# An antibody Fv against an OmpR/PhoB-type domain

The surface covered by this antibody ran from a helical face, across a short strand and the loop that follows it, to a polar loop at the edge of the site. It belongs to an OmpR/PhoB-type domain-containing protein from Faecalibacterium. All structures and binding effects described here were computed, and none was measured.

Target: MQAKRLCAHGVQLELDCNRVWVDGREVNLTETEYKILRLLMQNPQRIFPVQTLYELVWNEPYYYVSNGTVMVHIRNLRTKIEEDPQSPRRICTVWGKGYHFANGGEDDHE

Starting Fv: VH: QVQLQETGGGLVQPGASMKLSCKASGFTFTGSDVYWVRQRPGQGLEWVAWISFSLGLTDYNDKVKGRATITRDTSSNTAYLQMSSLTSEDTAVYYCARFLDALDYWGQGTTVTVSS VL: DIVLTQTPLTLPVSPGQRATISCRASQSLDGLAYGGLQWYQQKPGQPPKLLVYWVSNLESGVPARFSGSGSGTDFTLTIHPVEPEDFATYFCQQNDDESLTFGGGTKLEIK

Here is the predicted structure of the unmutated complex.
Amino acid sequence: MQAKRLCAHGVQLELDCNRVWVDGREVNLTETEYKILRLLMQNPQRIFPVQTLYELVWNEPYYYVSNGTVMVHIRNLRTKIEEDPQSPRRICTVWGKGYHFANGGEDDHE
Amino acid sequence: QVQLQETGGGLVQPGASMKLSCKASGFTFTGSDVYWVRQRPGQGLEWVAWISFSLGLTDYNDKVKGRATITRDTSSNTAYLQMSSLTSEDTAVYYCARFLDALDYWGQGTTVTVSS
Amino acid sequence: DIVLTQTPLTLPVSPGQRATISCRASQSLDGLAYGGLQWYQQKPGQPPKLLVYWVSNLESGVPARFSGSGSGTDFTLTIHPVEPEDFATYFCQQNDDESLTFGGGTKLEIK
Repeated sequence: MQAKRLCAHGVQLELDCNRVWVDGREVNLTETEYKILRLLMQNPQRIFPVQTLYELVWNEPYYYVSNGTVMVHIRNLRTKIEEDPQSPRRICTVWGKGYHFANGGEDDHE
Repeated sequence: QVQLQETGGGLVQPGASMKLSCKASGFTFTGSDVYWVRQRPGQGLEWVAWISFSLGLTDYNDKVKGRATITRDTSSNTAYLQMSSLTSEDTAVYYCARFLDALDYWGQGTTVTVSS
Repeated sequence: DIVLTQTPLTLPVSPGQRATISCRASQSLDGLAYGGLQWYQQKPGQPPKLLVYWVSNLESGVPARFSGSGSGTDFTLTIHPVEPEDFATYFCQQNDDESLTFGGGTKLEIK
């Protein structure tokens, strides 16, 4: 059993280490950005509220932590994996609900 | 170059219906939401409806629930707001706005005037 | 729905001074993990323009003389120094998982 990759919407992500490709080109993500992307891609049908996303990725309770911490990392992640961060198609926002990875197309479920 | 263009405003009679359009150019709505926000004369801002472009989820302000429908056409990058049973309280400038992390892109607005 | 109350309704200032605009939420926003508090500027005949998102983050292209702060129920937009182009109406806005609401506005006027 060799390393497994998640593949969807032109993104390839290794489950066991921080290696990610977008349209065949390797991109350098921070550990936090990688963990966010992995979490969203592992659960393509799930919308993650900001608090849930923070607690799962930072492995800390969400208290009065900076309200913008997750959002800033999402914006940075979009600059690296979206063709246009202002027109995201991979990391989607749903107001009041949170973030999800794009549905449909070439879904690579495990 | 980023632009939201609202159309469909104008003078309407009480009890009539309207359909507003919001077309984006210079970006796509795909992974974000669209809001309709209105501003009555001399008053503040009030959300009307929103739609998720990625999932098609919608919700409405209680003041318009039951007489408003928000829809999207992803292929034309356009959102629509249809409202029926209009009253003078619906007279406003109607803006569409893109929600990504906040309402960062706004159109110039289209004025709807409901006069008896 | 969360009600946002802005004070003052009208704020007369002279160019070069500090302007402080307050927004109070009817319940704490700290427990709402889906969004934050935003600030918008609106000039007559124009749409609102995003200034500050998620309490303290400045939107691209917004001058550094604008800053946002706050937590819980109490939030502040500060403009220092006030410039002639800053005379406008300012709105706070919150988003939660039920609604998006705006404060009633604060009109910044030349003294």

Binder residues are marked HC (heavy chain) or LC (light chain), and unmarked residues belong to the target. Numbering is sequential along each chain.

## The strand leading into W95

In trial 1, once HC T28S + HC T30F + LC N95Y was in the sequence, predicted affinity was higher. HC S28 kept a backbone hydrogen bond to S87 and added a hydrogen bond to R89. HC F30 reached C92 as well as R89, and LC Y95 lay against W95 as the asparagine had. The rings plausibly buried more surface, and all three mutations were carried forward.

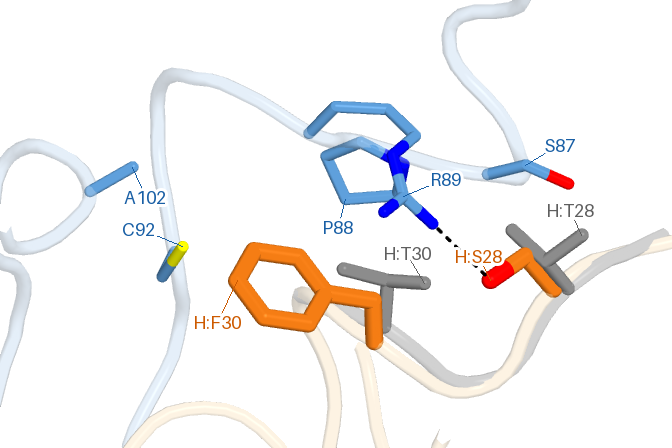
HC T28S + HC T30F beside S87, R89 and C92, with old side chains gray, new ones orange and target residues blue. The close-ups each come from a single predicted structure, whose polar contacts are dashed; the text counts only contacts that most of the models share.

With HC S32P + HC F99L in place, the trial 2 binder was predicted to fall far short of the best design so far. The serine had grazed T93, and the phenylalanine had covered T93 and W95. The mutant could not be placed reliably, so distortion of CDR-H1 by proline is only a guess.

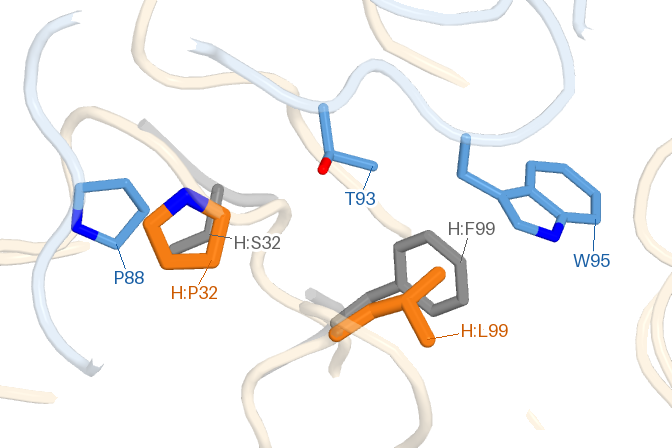
HC S32P + HC F99L near P88, T93 and W95.

When trial 3 introduced HC S52I + LC D96A, the modelled interaction weakened sharply. Isoleucine met V94 as serine had, while alanine gave up a faint contact with W95. Elsewhere, HC W50 left V94, HC L100 left R78 and LC Y34 left W95, perhaps because the branched side chain crowded the interface.

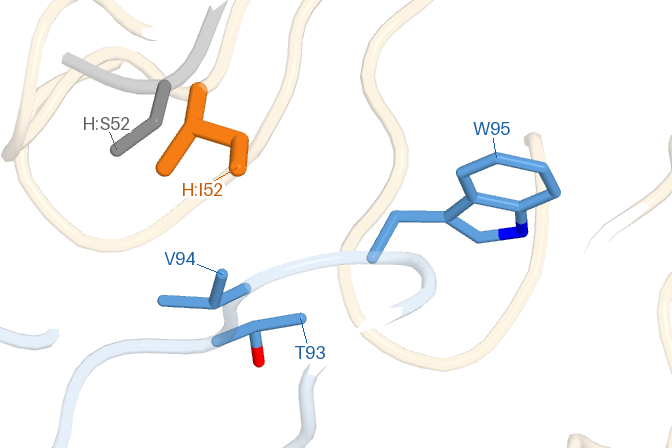
HC S52I beside T93, V94 and W95.

## CDR-L1 and the helical face

Trial 4, LC L32N + LC A33F, was computed to be binding-neutral. The asparagine, like the leucine, only brushed N67. The phenylalanine reached V50, Q51 and Y62, where alanine had held nothing, but LC Y34 lost W95 and its hydrogen bond to the G98 backbone. These effects may have cancelled, and the pair was not kept.

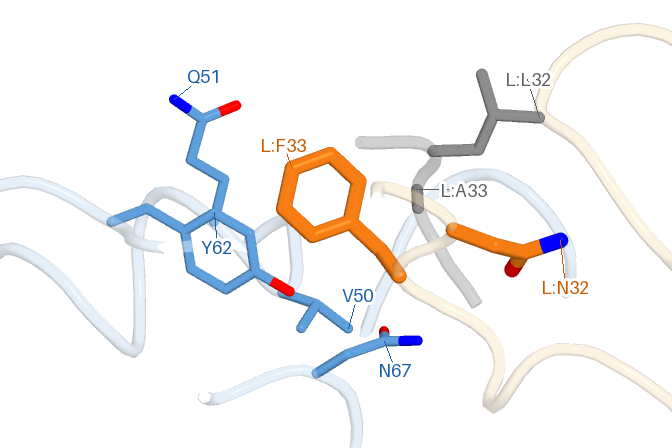
LC L32N + LC A33F with V50, Q51, Y62 and N67.

According to the model, HC D104Y + LC D30T left binding essentially unaffected in trial 5. HC Y104 stayed marginal at Q86, and LC T30 loosened the aspartate's contact with Y64. HC Y105 lost its hydrogen bond to Q86 and LC Y34 left W95, apparently at little cost. Neither mutation was retained.

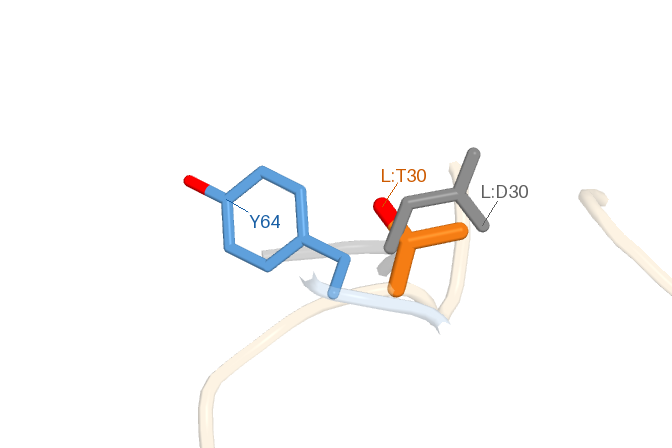
LC D30T beside Y64.

With LC G31D + LC L32N + LC G36L in the sequence for trial 6, expected affinity was about unchanged. LC D31 lost glycine's slight contact with Y64. LC N32 made a backbone hydrogen bond to N67 and LC L36 settled against N67 and M71, where their predecessors had only skimmed N67. The added contact brought no net benefit, and the trial 1 design stood.

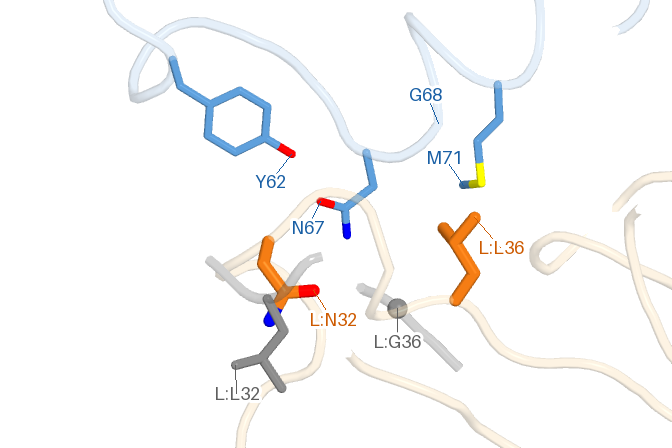
LC L32N + LC G36L near Y62, N67 and M71.

## The heavy-chain loops over Q86, V94 and W95

Carrying HC S52R + HC F99Y, the trial 7 binder was predicted to underperform the best design so far by a wide margin. The original residues had rested on V94 and on T93 and W95, respectively, and no dependable complex emerged for the mutant. Together with trial 3, this suggested limited room at HC position 52.

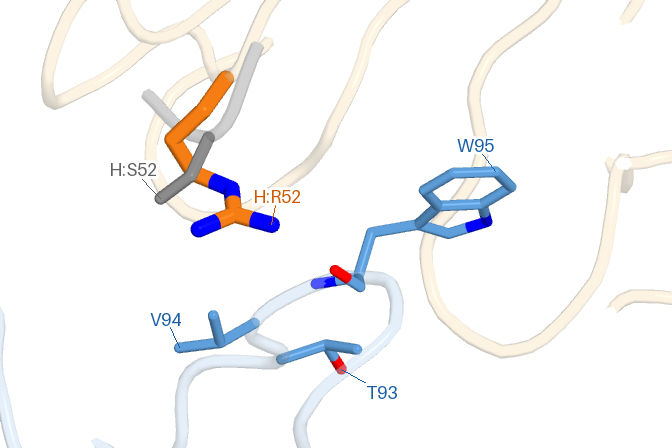
HC S52R near T93, V94 and W95.

Once HC R98G + LC D30S was introduced in trial 8, the computed interaction weakened greatly. Glycine removed the arginine's hydrogen bonds to the side chain and backbone of Q86, and serine let go of Y64. Since loosening Y64 had been tolerated in trial 5, the missing arginine was the likelier cause.

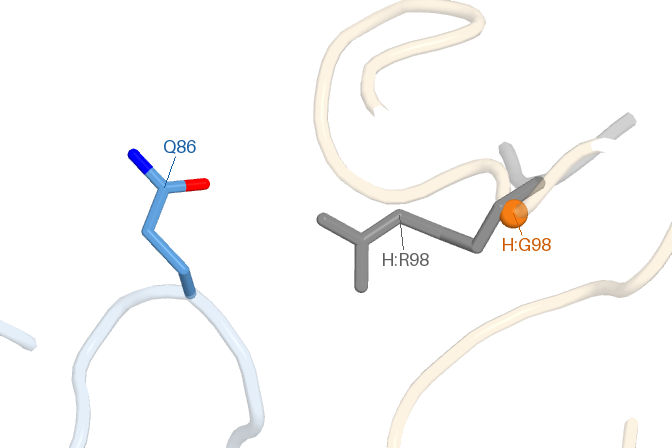
HC R98G beside Q86.

Trial 9, HC D33I + HC L100I + LC L100F, was a large predicted loss, with no trustworthy arrangement of the complex. HC D33 had hydrogen-bonded to the W95 backbone, which an isoleucine side chain cannot do. HC L100 had fitted against R78 and P88, while LC L100 had only grazed W95. Any of the three could have been responsible.

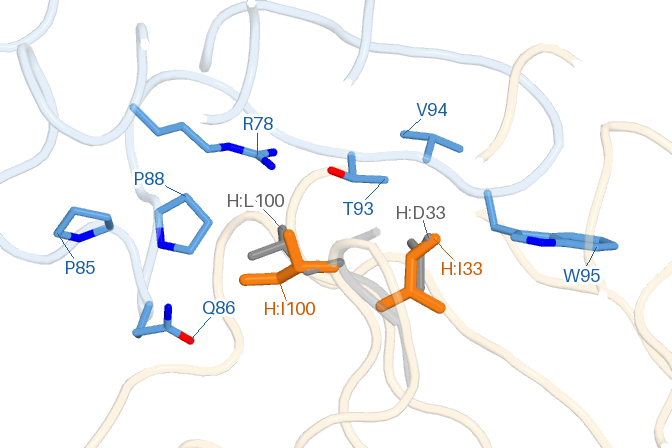
HC D33I + HC L100I among R78, P88, T93, V94 and W95.

In the model for trial 10, HC L57R + LC Y95L decreased binding. HC position 57 shifted from K97 to I47, possibly because arginine avoided the like-charged lysine. LC L95 still met W95, though without an aromatic ring, and LC Y34 lost its contact there.

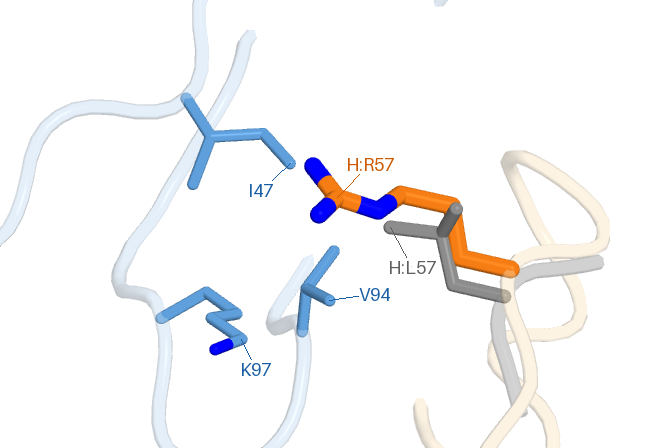
HC L57R with I47, V94 and K97.

## W95 and its flanks

With HC F99I + LC A33F in the sequence, predicted affinity rose in trial 11. HC I99 gave up T93 but kept W95, and LC F33 gained V50 and Q51. LC W54 also picked up R75 and LC Y95 reached G96, although some hydrogen bonds disappeared elsewhere. The smaller hydrophobe may have let the Fv seat better. Both mutations joined the best design so far.

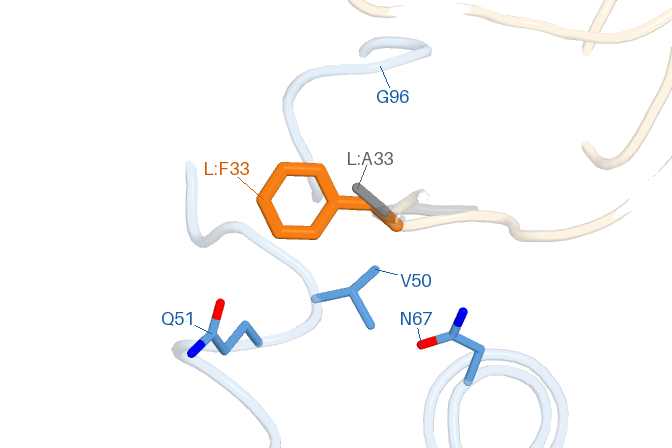
LC A33F near V50 and Q51.

With HC D33S + HC I99Q in place, the modelled binder of trial 12 trailed that design. Serine lost the hydrogen bond to the W95 backbone and barely reached the strand, while glutamine made no lasting contact. Loosening both the polar and the hydrophobic hold on W95 probably explains the decline.

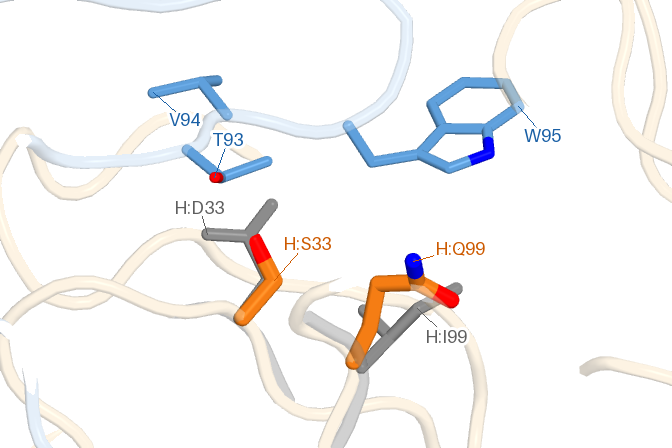
HC D33S + HC I99Q beside T93, V94 and W95.

When trial 13 introduced the reversions HC S28T + LC F33A + LC Y95N, the predicted interaction persisted at about the same strength. Threonine kept the backbone bond to S87, alanine held V50 but not Q51, and asparagine held W95 but not G96. Only HC T30F + HC F99I still separated this variant from the start, so that pair appeared sufficient for the gains to this point. The reversions were not adopted.

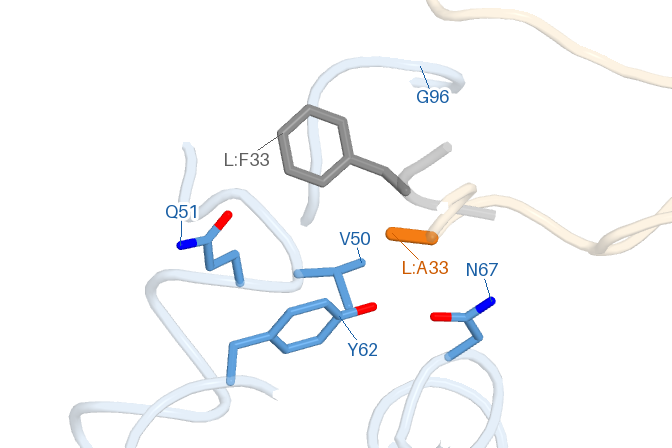
LC F33A near V50, Q51 and Y62.

Trial 14, HC G31N + HC D33S, was a heavy loss for computed binding. Asparagine engaged P88 and C92 but gave up glycine's backbone pairing with T93, and HC F30 came off C92. Serine again lost the bond to W95. New polar contacts elsewhere did not compensate, and the steeper fall than in trial 12 suggested that glycine allows a close approach to the strand.

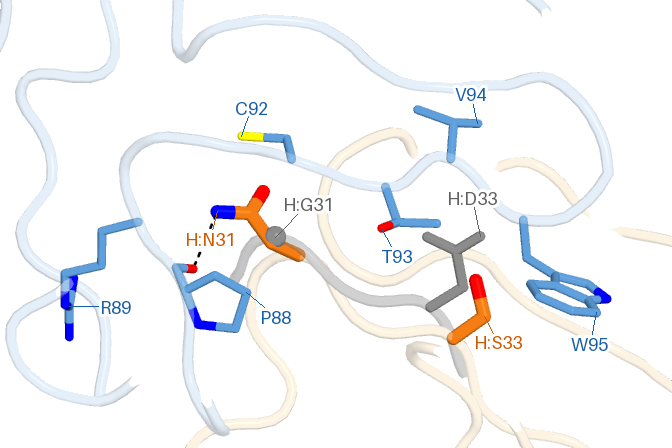
HC G31N + HC D33S along P88, C92, T93 and W95.

According to the model, HC W50Y + HC Y105S + LC Y34V reduced binding in trial 15. HC Y50 traded packing against V94 and K97 for a hydrogen bond to the W95 backbone, and HC S105 lost a faint contact with Q86. LC Y34 had spanned V50, M71, W95 and G96, whereas valine merely brushed N67 and M71. Lost aromatic surface is a reasonable explanation.

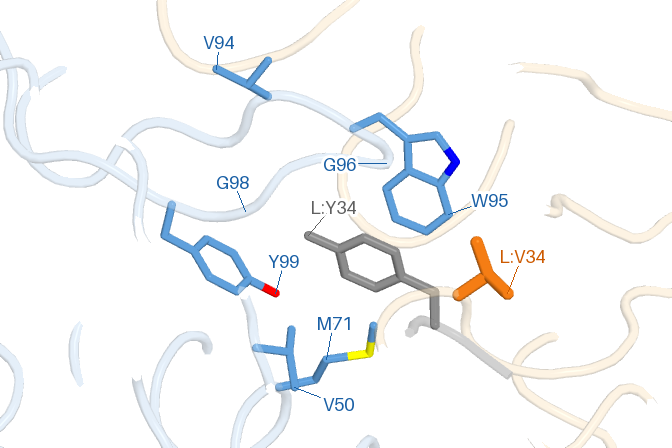
LC Y34V with V50, M71, W95 and G96.

## The rim, from I47 and R75 to the Q86 loop

Once HC L55F + HC D101L was in the sequence in trial 16, expected affinity was lower. Phenylalanine kept I47 and H100 but lost V94. Leucine still lay against R75 but could not replace the aspartate's salt bridge, which probably left that charge less well compensated.

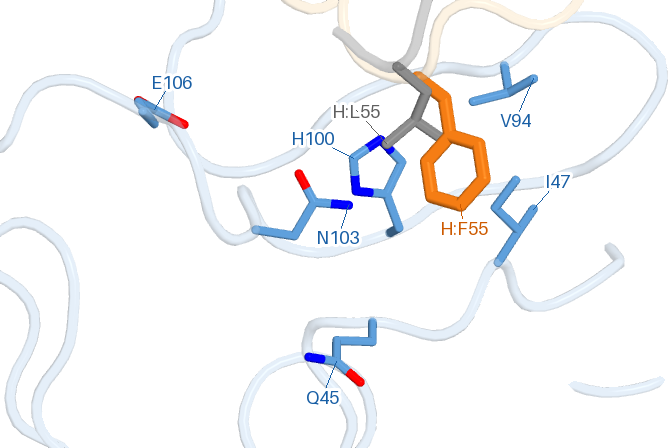
HC L55F near I47, V94 and H100.

With HC F27L + LC E98I in place, the trial 17 binder was predicted to outbind the best design so far. Leucine rested against Q86, which phenylalanine had only grazed. Isoleucine lightly touched W95, G96 and K97, where glutamate had made no stable contact. These modest changes do not fully explain the gain, especially as LC Y34 left M71 and LC Y95 left G96. Both mutations were kept.

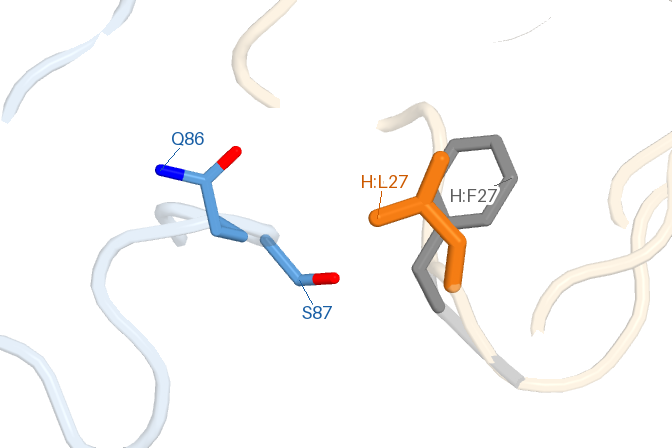
HC F27L beside Q86 and S87.

When trial 18 introduced HC S28L + HC S32I + LC I98L, the modelled interaction weakened. HC L28 kept the backbone bond to S87 and added packing on S87 and R89, while LC L98 remained peripheral. HC I32 pressed on P88, where serine had only skimmed T93, and may have nudged HC L100, which lost R78.

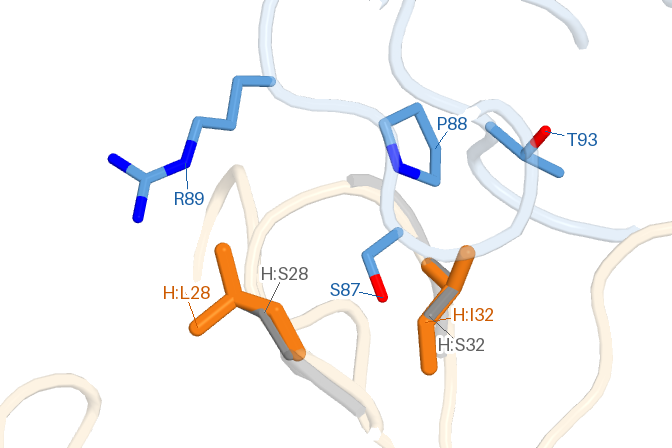
HC S28L + HC S32I with S87, P88, R89 and T93.

## The interface as a whole

The best design overall came from trial 17 and was predicted to bind far better than the start. It carried HC F27L + HC T28S + HC T30F + HC F99I + LC A33F + LC N95Y + LC E98I.

Final Fv: VH: QVQLQETGGGLVQPGASMKLSCKASGLSFFGSDVYWVRQRPGQGLEWVAWISFSLGLTDYNDKVKGRATITRDTSSNTAYLQMSSLTSEDTAVYYCARILDALDYWGQGTTVTVSS VL: DIVLTQTPLTLPVSPGQRATISCRASQSLDGLFYGGLQWYQQKPGQPPKLLVYWVSNLESGVPARFSGSGSGTDFTLTIHPVEPEDFATYFCQQYDDISLTFGGGTKLEIK

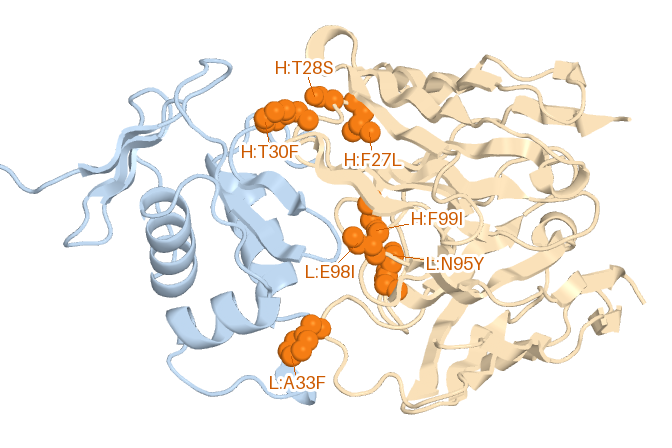
The final complex, with the target pale blue, the binder pale orange and side chains that differ from the start as orange spheres.

Because mutations were tested in groups, preferences at single positions remain inferences. The predictions favored a binder that holds the target's backbone, with glycine at HC 31 pairing with T93 and aspartate at HC 33 bonding to W95. Around these they favored hydrophobic packing: isoleucine at HC 99 on W95, phenylalanine at HC 30 over R89 and C92, leucines at HC 55, HC 57 and HC 100, and large aromatics at HC 50 and LC 34. At the rim they favored arginine at HC 98 for Q86, aspartate at HC 101 for R75, and the aliphatic pair HC L27 and LC I98.

The predictions argued against bulk at HC 52, proline or isoleucine at HC 32, and giving up the polar anchors at HC 33, HC 98 and HC 101. Extra CDR-L1 contact with the helical face was tolerated, but on its own it added no predicted affinity.